# Designing a nanobody against a DUF488 domain-containing protein

The target is a DUF488 domain-containing protein from Bdellovibrionota.

Target sequence: MLRQGSVSDLITDRVNREKGYVVITMRRYPRFVRRELRDEYLSTMSPDSKLHESWLSAKRRHHDHNGAFSRVHYENRFTVSPEGWADLERLCRLAKRKTVYLVCQCRVGDRCHREMLLMLAREIFNTPAEEPKNDYPDFKKRIPGFRRSISRQLPRSA

Starting nanobody, numbered sequentially along the chain: QVKLEESGGGLVQAGGSLRLSCAASGSISSIDEVGWFRQAPGKEREFVADIDFVYDSTYYADSVKGRFTIYRDNYKNTVYLQMNSLKPEDTAVYYCNAVVEAILKDYWGQGTQVTVSS

Predicted complex (target, then binder):
């Protein structure tokens, strides 16, 4: 099953590292997290530099995480690279036999790309995933388009 | 470009206190986080403390937690490391580091020596 966590949950032992597989999904490795606390680091499922810069600028200006997310139209701009799709598919296969934690710096309860990845895992790869804490109505509308794009590239032998 | 200048190092007896300063200049409006690292002779540079301006959070190495405090002066573009209950093991050159996430770059100061005598 895919689950979510924050870096704060990880460093305070609120993530089950002994039985779970811990993946840090951030653009840059968080230097305050010891490497033994995670199993993988992946930047391939993170927002691109333009989207991330836009969100950072809005958050600095307004001091509002979810407000910044809405102001930059994050749901309409977030996308996954070909490498990111391959990594997400692989993690979804692993998640069928053990718990996989997607971890980023955002608090659990804040709007985050981590929650949109949970939605993609459920809707694209039919993988059990933790229900997002937030609603993503605009991103949900984009999922059929992602499904069609990936279906054209993959053989039907599964 | 970002330039960093550390100050506040020196010699102190065990149990004493020091406050390190990291003053930033140049293109400072884009700094997303500032951290302190230290390097003792013959050892690898190690993480000490971090302040993140995006998530409004602070982080500490286990060896300094409860003794050291990182904080920012909102008016001076300066980040401080308050070091209390100093031990001989804290003896090192202390470096500040600033991150500009938008360009995936970080910047290092030249370091300041901290020496804790027993």
């Amino acid at each position: 099953m895919l689950r979510q966590g924050s870096v704060s949950d990880l460093i305070t032992d609120r993530v089950n590292r002994e039985k779970g597989y811990v993946v840090i999904t951030m653009r840059r490795y968080p230097r305050f997290v010891r490497r033994e606390l995670r199993d993988e680091y992946l930047s391939t499922m993170s927002p691109d530099s333009k989207l991330h810069e836009s969100w950072l600028s809005a958050k600095r200006r307004h001091h509002d995480h979810n407000g910044a997310f809405s102001r930059v139209h994050y749901e309409n701009r977030f996308t996954v690279s070909p490498e990111g799709w391959a990594d997400l598919e692989r993690l979804c296969r692993l998640a069928k036999r053990k718990t996989v934690y997607l971890v980023c710096q955002c608090r659990v309860g804040d709007r985050c790309h981590r929650e949109m990845l949970l939605m993609l895992a459920r809707e694209i790869f039919n993988t059990p995933a933790e229900e997002p804490k937030n609603d993503y109505p605009d991103f949900k509308k984009r999922i059929p388009g992602f499904r069609r794009s990936i279906s054209r590239q993959l053989p039907r032998s599964a | 470009q970002v330039k960093l200048e550390e100050s506040g190092g020196g010699l102190v007896q065990a149990g004493g206190s020091l406050r390190l300063s990291c003053a930033a200049s140049g293109s400072i409006s884009s700094i997303d986080e500032v951290g302190w690292f230290r390097q003792a002779p013959g050892k690898e540079r190690e993480f000490v403390a971090d302040i993140d301006f995006v998530y409004d959070s602070t982080y500490y190495a286990d060896s300094v937690k409860g003794r050291f405090t990182i904080y920012r002066d909102n008016y001076k573009n300066t980040v401080y490391l308050q070091m209390n209950s100093l031990k001989p093991e804290d003896t090192a050159v202390y470096y500040c580091n600033a991150v500009v996430e938008a360009i995936l770059k970080d910047y290092w100061g030249q370091g300041t020596q901290v020496t804790v005598s027993s």

All structures and outcomes here are computational predictions, not experimental measurements.

## Candidate 1

D32H with Y55F is strongly disfavored by the calculation. In the starting binder, D32 in CDR1 forms a salt bridge with target R60, while Y55 in CDR2 rests against target W55, Q105 and C106. The mutations remove a charge and a hydroxyl, but the variant has no reliable pose to show which matters.

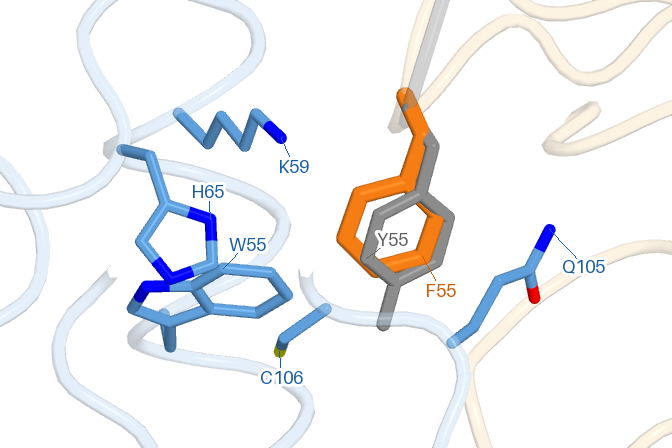
Y55F on the earlier pose near target W55, K59, Q105 and C106, with the old side chain gray, the new one orange and target residues blue. In every panel, a dashed line is a polar contact in that particular model; the text goes by what most predictions agree on, which may be fewer bonds.

## Candidate 2

Paired with S57A, D32H again leaves predicted binding sharply reduced. Binder S57 in CDR2 only grazes target Q105, so suspicion falls on the lost salt bridge to target R60. That remains an inference, since the binder cannot be placed and neither mutation is tested alone.

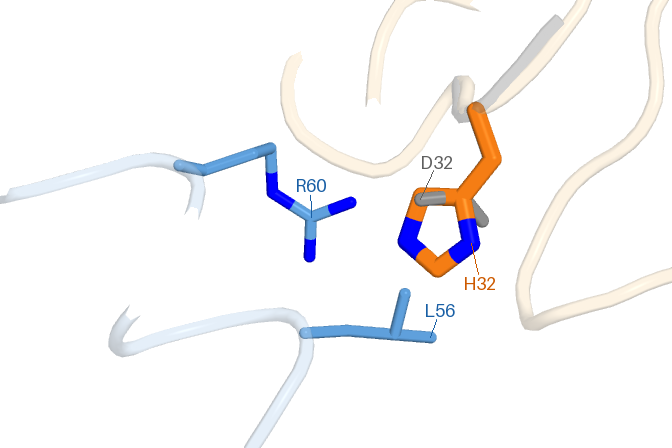
D32H overlaid on the earlier pose, beside target L56 and R60.

## Candidate 3

The predicted effect of D32S, G35M, D52A and L104Y is strongly negative. The binder gives up the acid facing target R60 and the CDR2 carboxylate that hydrogen-bonds to target Q105. It also adds bulk where G35 in CDR1 brushes target R31 and L104 in CDR3 brushes target R27 and R28. No dependable complex emerges, so we keep the starting design.

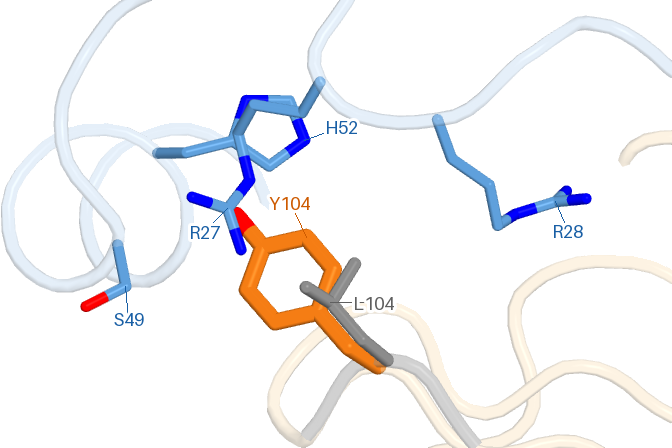
L104Y overlaid on the earlier pose, near target R27, R28, S49 and H52.

## Candidate 4

V99R and E101D, both in CDR3, make the nanobody more likely to bind, by the model. Binder V99 lay against target R28. The arginine reaches along both R28 and R31 and hydrogen-bonds to the backbone of target Y29, which may offset the cost of bringing like charges together.

The shorter D101 keeps the salt bridge to target R28, loses the glutamate's packing against target H52 and L56, and adds a backbone hydrogen bond to target R27. Binder L104 and D106 now engage R28 as binder E33 lets go of it, and binder S30 gains a backbone hydrogen bond to target R60. This becomes the best design so far.

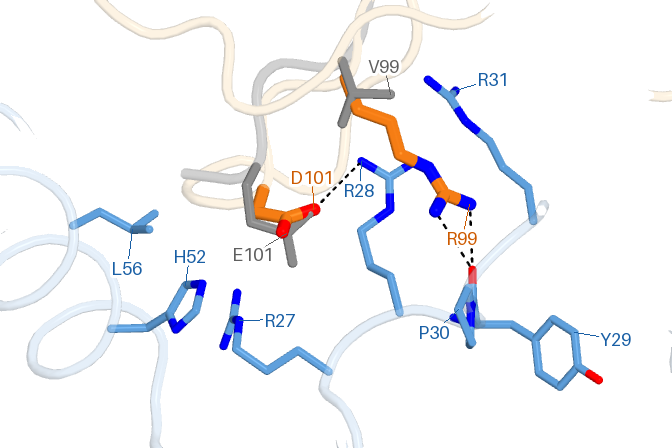
V99R and E101D among target R27, R28, Y29, R31, H52 and L56.

## Candidate 5

The calculation favors S29D, D32H, Y55F and I103D together. In the binder's CDR1, S29 scarcely met target R60, whereas D29 takes over the backbone hydrogen bond from S30. Binder H32 trades the salt bridge for packing against target L56, which binder D101 also meets. Binder F55 keeps the tyrosine's neighbors and adds target K59, while position 103 makes no steady contact before or after.

D32H and Y55F fared badly in candidate 1, so their effect evidently depends on context. Perhaps D29 replaces the negative charge lost near target R60. All four mutations are carried forward.

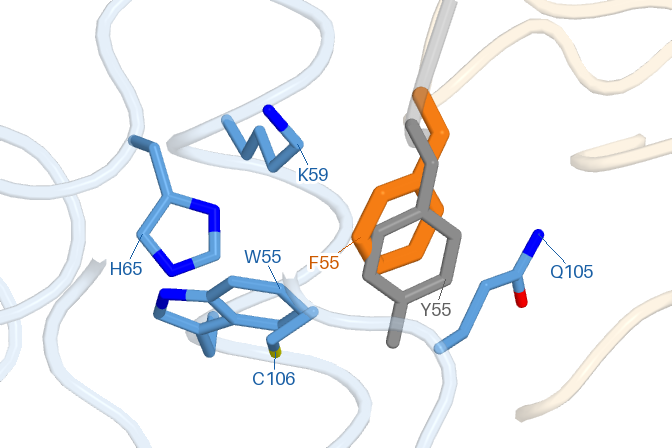
Y55F beside target W55, K59, H65, Q105 and C106.

## Candidate 6

With R99G and A102G, predicted binding is greatly reduced. Binder A102 hardly reaches target E53, but R99 supplies packing against target R28 and R31 and the hydrogen bond to target Y29. Glycine offers no such side chain and may also loosen CDR3. The model finds no convincing pose.

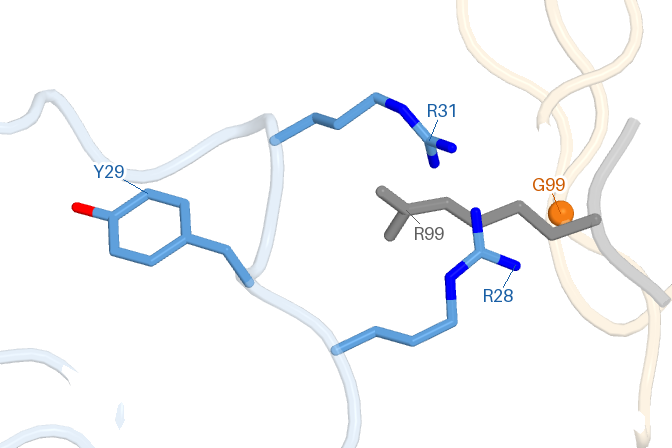
R99G next to target R28, Y29 and R31.

## Candidate 7

D56H and D106A have a strongly negative predicted effect. In CDR2, binder D56 hydrogen-bonds to target H63, whereas histidine merely leans on it. In CDR3, alanine abandons the salt bridge from binder D106 to target R28. Binder D101 gains a backbone hydrogen bond to R28 but leaves target L56. Losing acids probably suits this basic surface poorly.

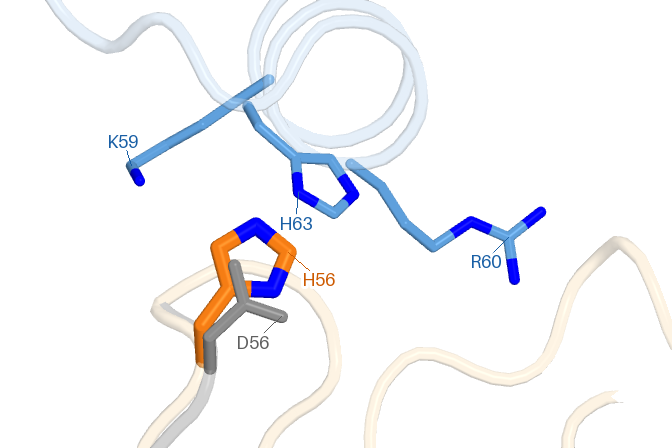
D56H near target K59, R60 and H63.

## Candidate 8

By the model, a variant carrying D29Y, F53W, F55Y and D101K is much less likely to bind. Binder D29 and F53 (CDR2) both contact target R60, and both grow larger, while position 55 regains its hydroxyl near target W55. Lysine at binder 101 might have relieved the aspartate's repulsion with target E53, but it brings positive charge to an arginine-rich site. Without a trustworthy pose, these effects cannot be separated.

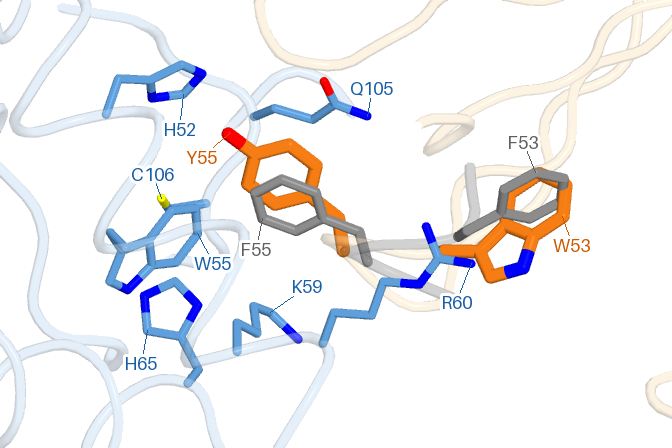
F55Y and F53W with target H52, W55, K59, R60, Q105 and C106.

## Candidate 9

Y59F plus D106I is heavily disfavored by the calculation. In CDR2, binder Y59 sets its ring against target I11 and F32 and hydrogen-bonds to target Q105. Phenylalanine keeps the ring but lacks the hydroxyl, and isoleucine at binder 106 cannot pair with target R28. The variant has no settled pose, though it shares the loss of D106 with candidate 7.

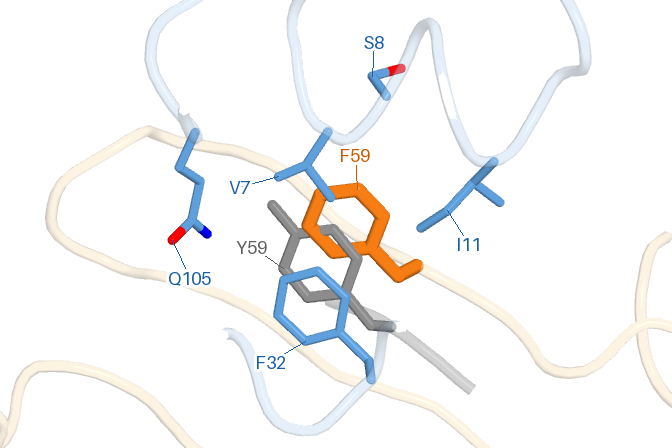
Y59F near target V7, S8, I11, F32 and Q105.

## Candidate 10

Predicted binding is reduced drastically by E33K, D50Y, F53W and A102S. Binder E33 in CDR1 and D50 in CDR2 both form salt bridges with target R31. Reversing one charge and replacing the other with a bulky ring is the likeliest problem, although the mutations facing target R60 and E53 may contribute. The binder's placement is too uncertain to tell.

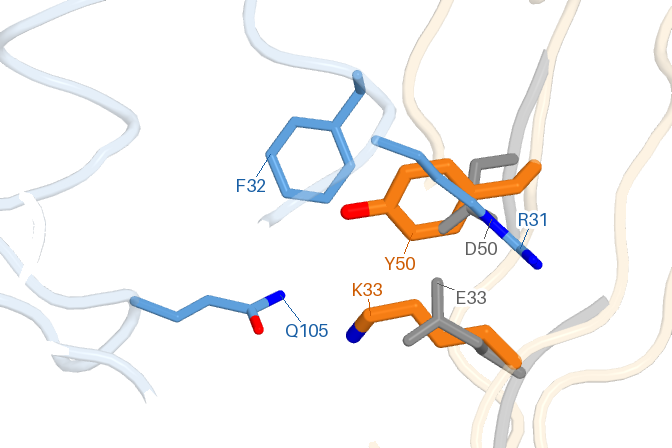
D50Y and E33K overlaid on the earlier pose, around target R31, F32 and Q105.

## Candidate 11

For S30D, I31V, D52E and R99F, the predicted effect is strongly negative. Binder S30 and I31 in CDR1 only skim target R60. Lengthening binder D52 could misalign its hydrogen bond to target Q105, and phenylalanine at binder 99 cannot reproduce the side-chain hydrogen bond to target Y29. No reliable pose is available to check either idea.

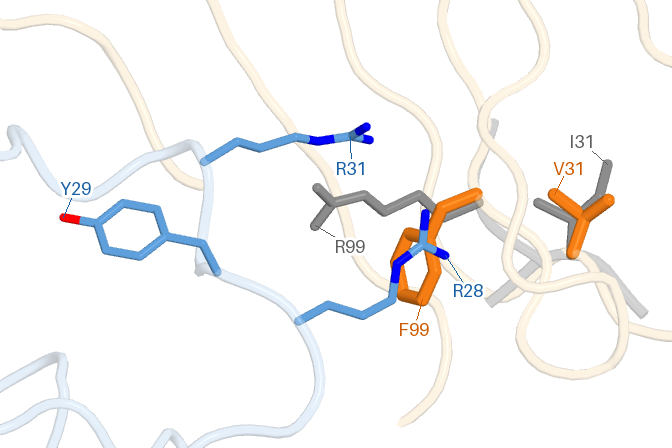
R99F and I31V overlaid on the earlier pose, with target R28, Y29 and R31.

## Candidate 12

Restoring two starting residues, through D29S and R99V, is disfavored by the calculation. Binder S29 keeps the backbone hydrogen bond to target R60, though without the charge. Binder V99 still touches target R28 but loses R31 and Y29, while binder A102 settles against target E53. Removing the arginine's repulsion brings no net benefit here, suggesting that its reach is useful.

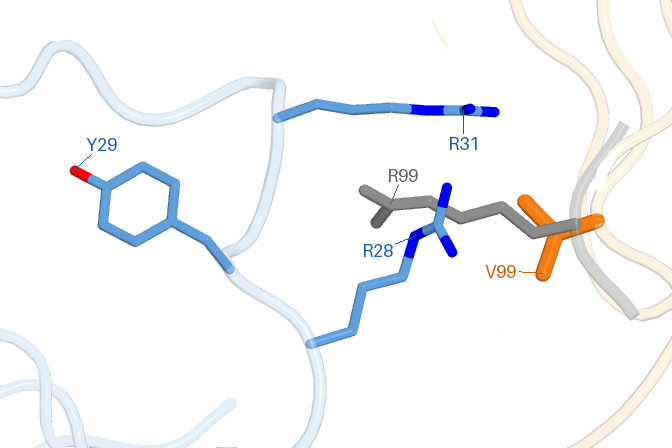
R99V beside target R28, Y29 and R31.

## Candidate 13

E33D and A102H leave the nanobody less likely to bind, by the model. The shorter acid at binder 33 keeps its salt bridge to target R31 but no longer lies along that side chain. Binder H102 makes fuller contact with target E53 than alanine did. The glutamate's length may therefore matter, though the histidine could carry its own cost.

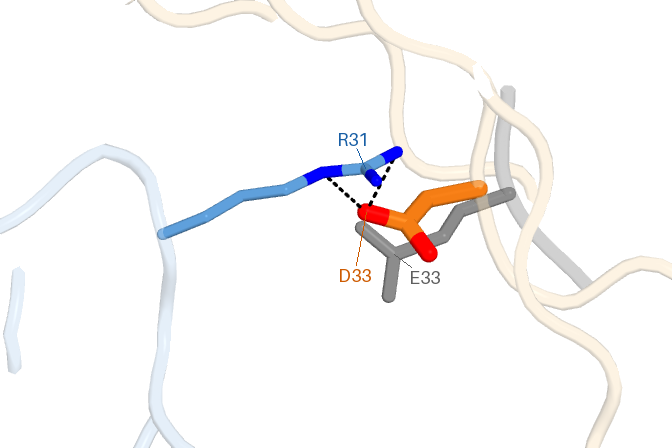
E33D facing target R31.

## Candidate 14

With F55Y and A102E, predicted binding is improved. Binder Y55 now hydrogen-bonds to target W55 and stays against target Q105 and C106, giving up the phenylalanine's packing on W55 and K59. Binder E102, like the alanine, only brushes target E53, so its own contacts explain little.

The neighbors shift as well. Binder D103 gains a salt bridge to target R27 and meets target S49, and binder H32 comes against target R60. Binder D101 leaves target L56 and now sits by target S57, paired with R60. The gain may owe as much to this rearrangement as to the hydroxyl. This is now the best design so far.

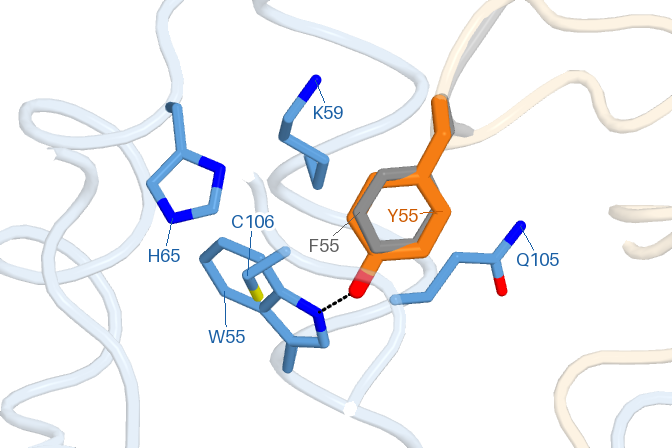
F55Y among target W55, K59, H65, Q105 and C106.

## Candidate 15

The calculation strongly disfavors R99V with D101E, which undoes candidate 4. Valine lacks the length to span target R28, Y29 and R31, and glutamate may fit poorly where binder D101 now meets target S57 and R60. The starting design accommodated both residues, yet here they yield no credible pose.

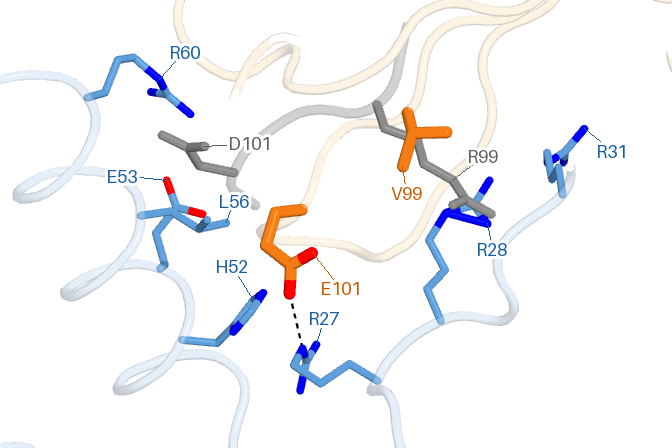
D101E and R99V with target R27, R28, R31, E53, L56 and R60.

## Candidate 16

D29V and D101G make binding far less likely, by the model. Both remove binder acids near target R60, where D29 makes a backbone hydrogen bond and D101 a salt bridge. With H32 already in place of an aspartate, too little negative charge may remain there, although the resulting pose is unresolved.

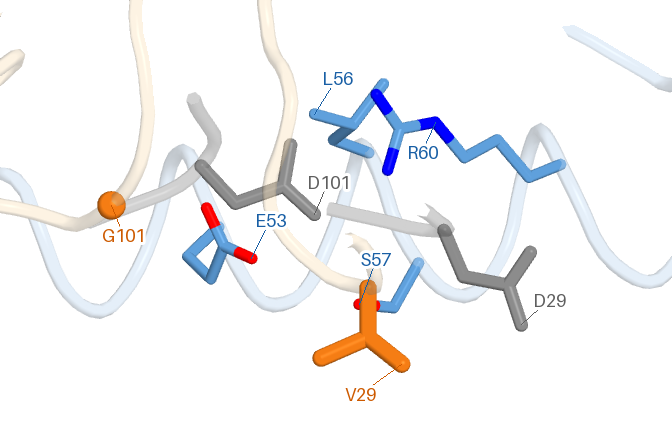
D101G and D29V near target E53, L56, S57 and R60.

## Candidate 17

V34A with R99F has a large negative predicted effect. Binder V34 in CDR1 has only marginal contact with target R31, though shrinking it could disturb the loop's support. Phenylalanine again removes the group that hydrogen-bonds to target Y29. The model cannot place this variant with confidence, and the best design so far stands.

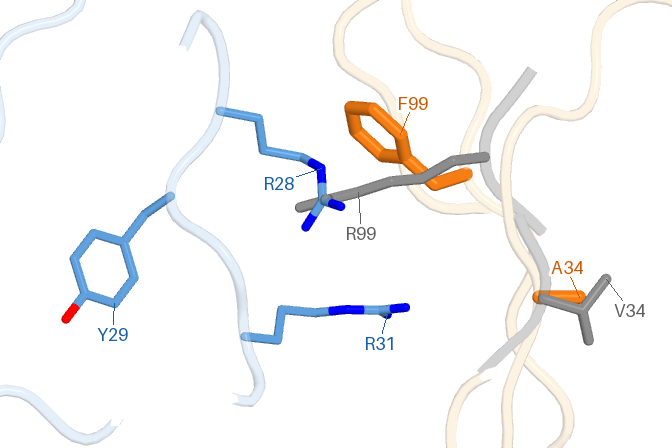
R99F and V34A near target R28, Y29 and R31.

## What the predictions favor

The best design overall is candidate 14, with S29D, D32H, V99R, E101D, A102E and I103D relative to the start. Its predicted binding is greatly improved, and its interface is modelled with confidence.

Final sequence: QVKLEESGGGLVQAGGSLRLSCAASGSIDSIHEVGWFRQAPGKEREFVADIDFVYDSTYYADSVKGRFTIYRDNYKNTVYLQMNSLKPEDTAVYYCNARVDEDLKDYWGQGTQVTVSS

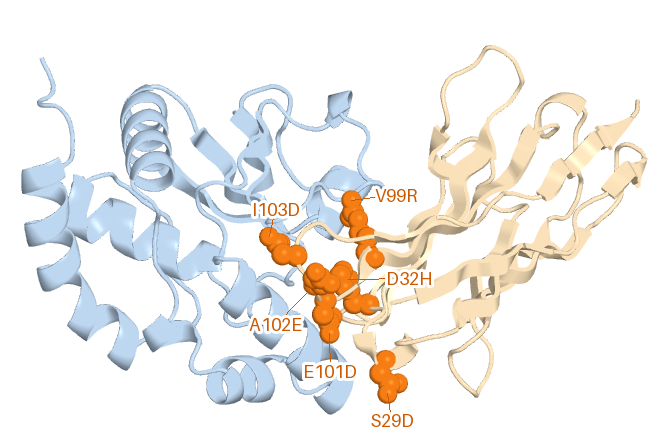
The final complex, with the target pale blue, the binder pale orange and side chains that differ from the start as orange spheres.

The predictions chiefly favor binder acids facing the target's arginines: E33 and D50 at R31, D103 at R27, D106 at R28, and D29 and D101 near R60. Binder R99 is the exception, apparently valued for its long side chain and its hydrogen bond to the target backbone. Every variant replacing it is disfavored, though always alongside other mutations.

Aromatic and polar contacts complete the modelled interface. Binder F37 and F47 in the framework cover target R31, F47 and Y59 meet target F32, and binder H32, F53 and V54 line the target helix from L56 to R60. Binder D52 and Y59 hydrogen-bond to target Q105, binder Y55 to target W55, and binder D56 to target H63.

The calculations argue against stripping or reversing the acids, shortening E33, or putting glycine into CDR3. These are lessons from combinations, and as D32H shows, a mutation disfavored in one setting can belong to a favored design in another.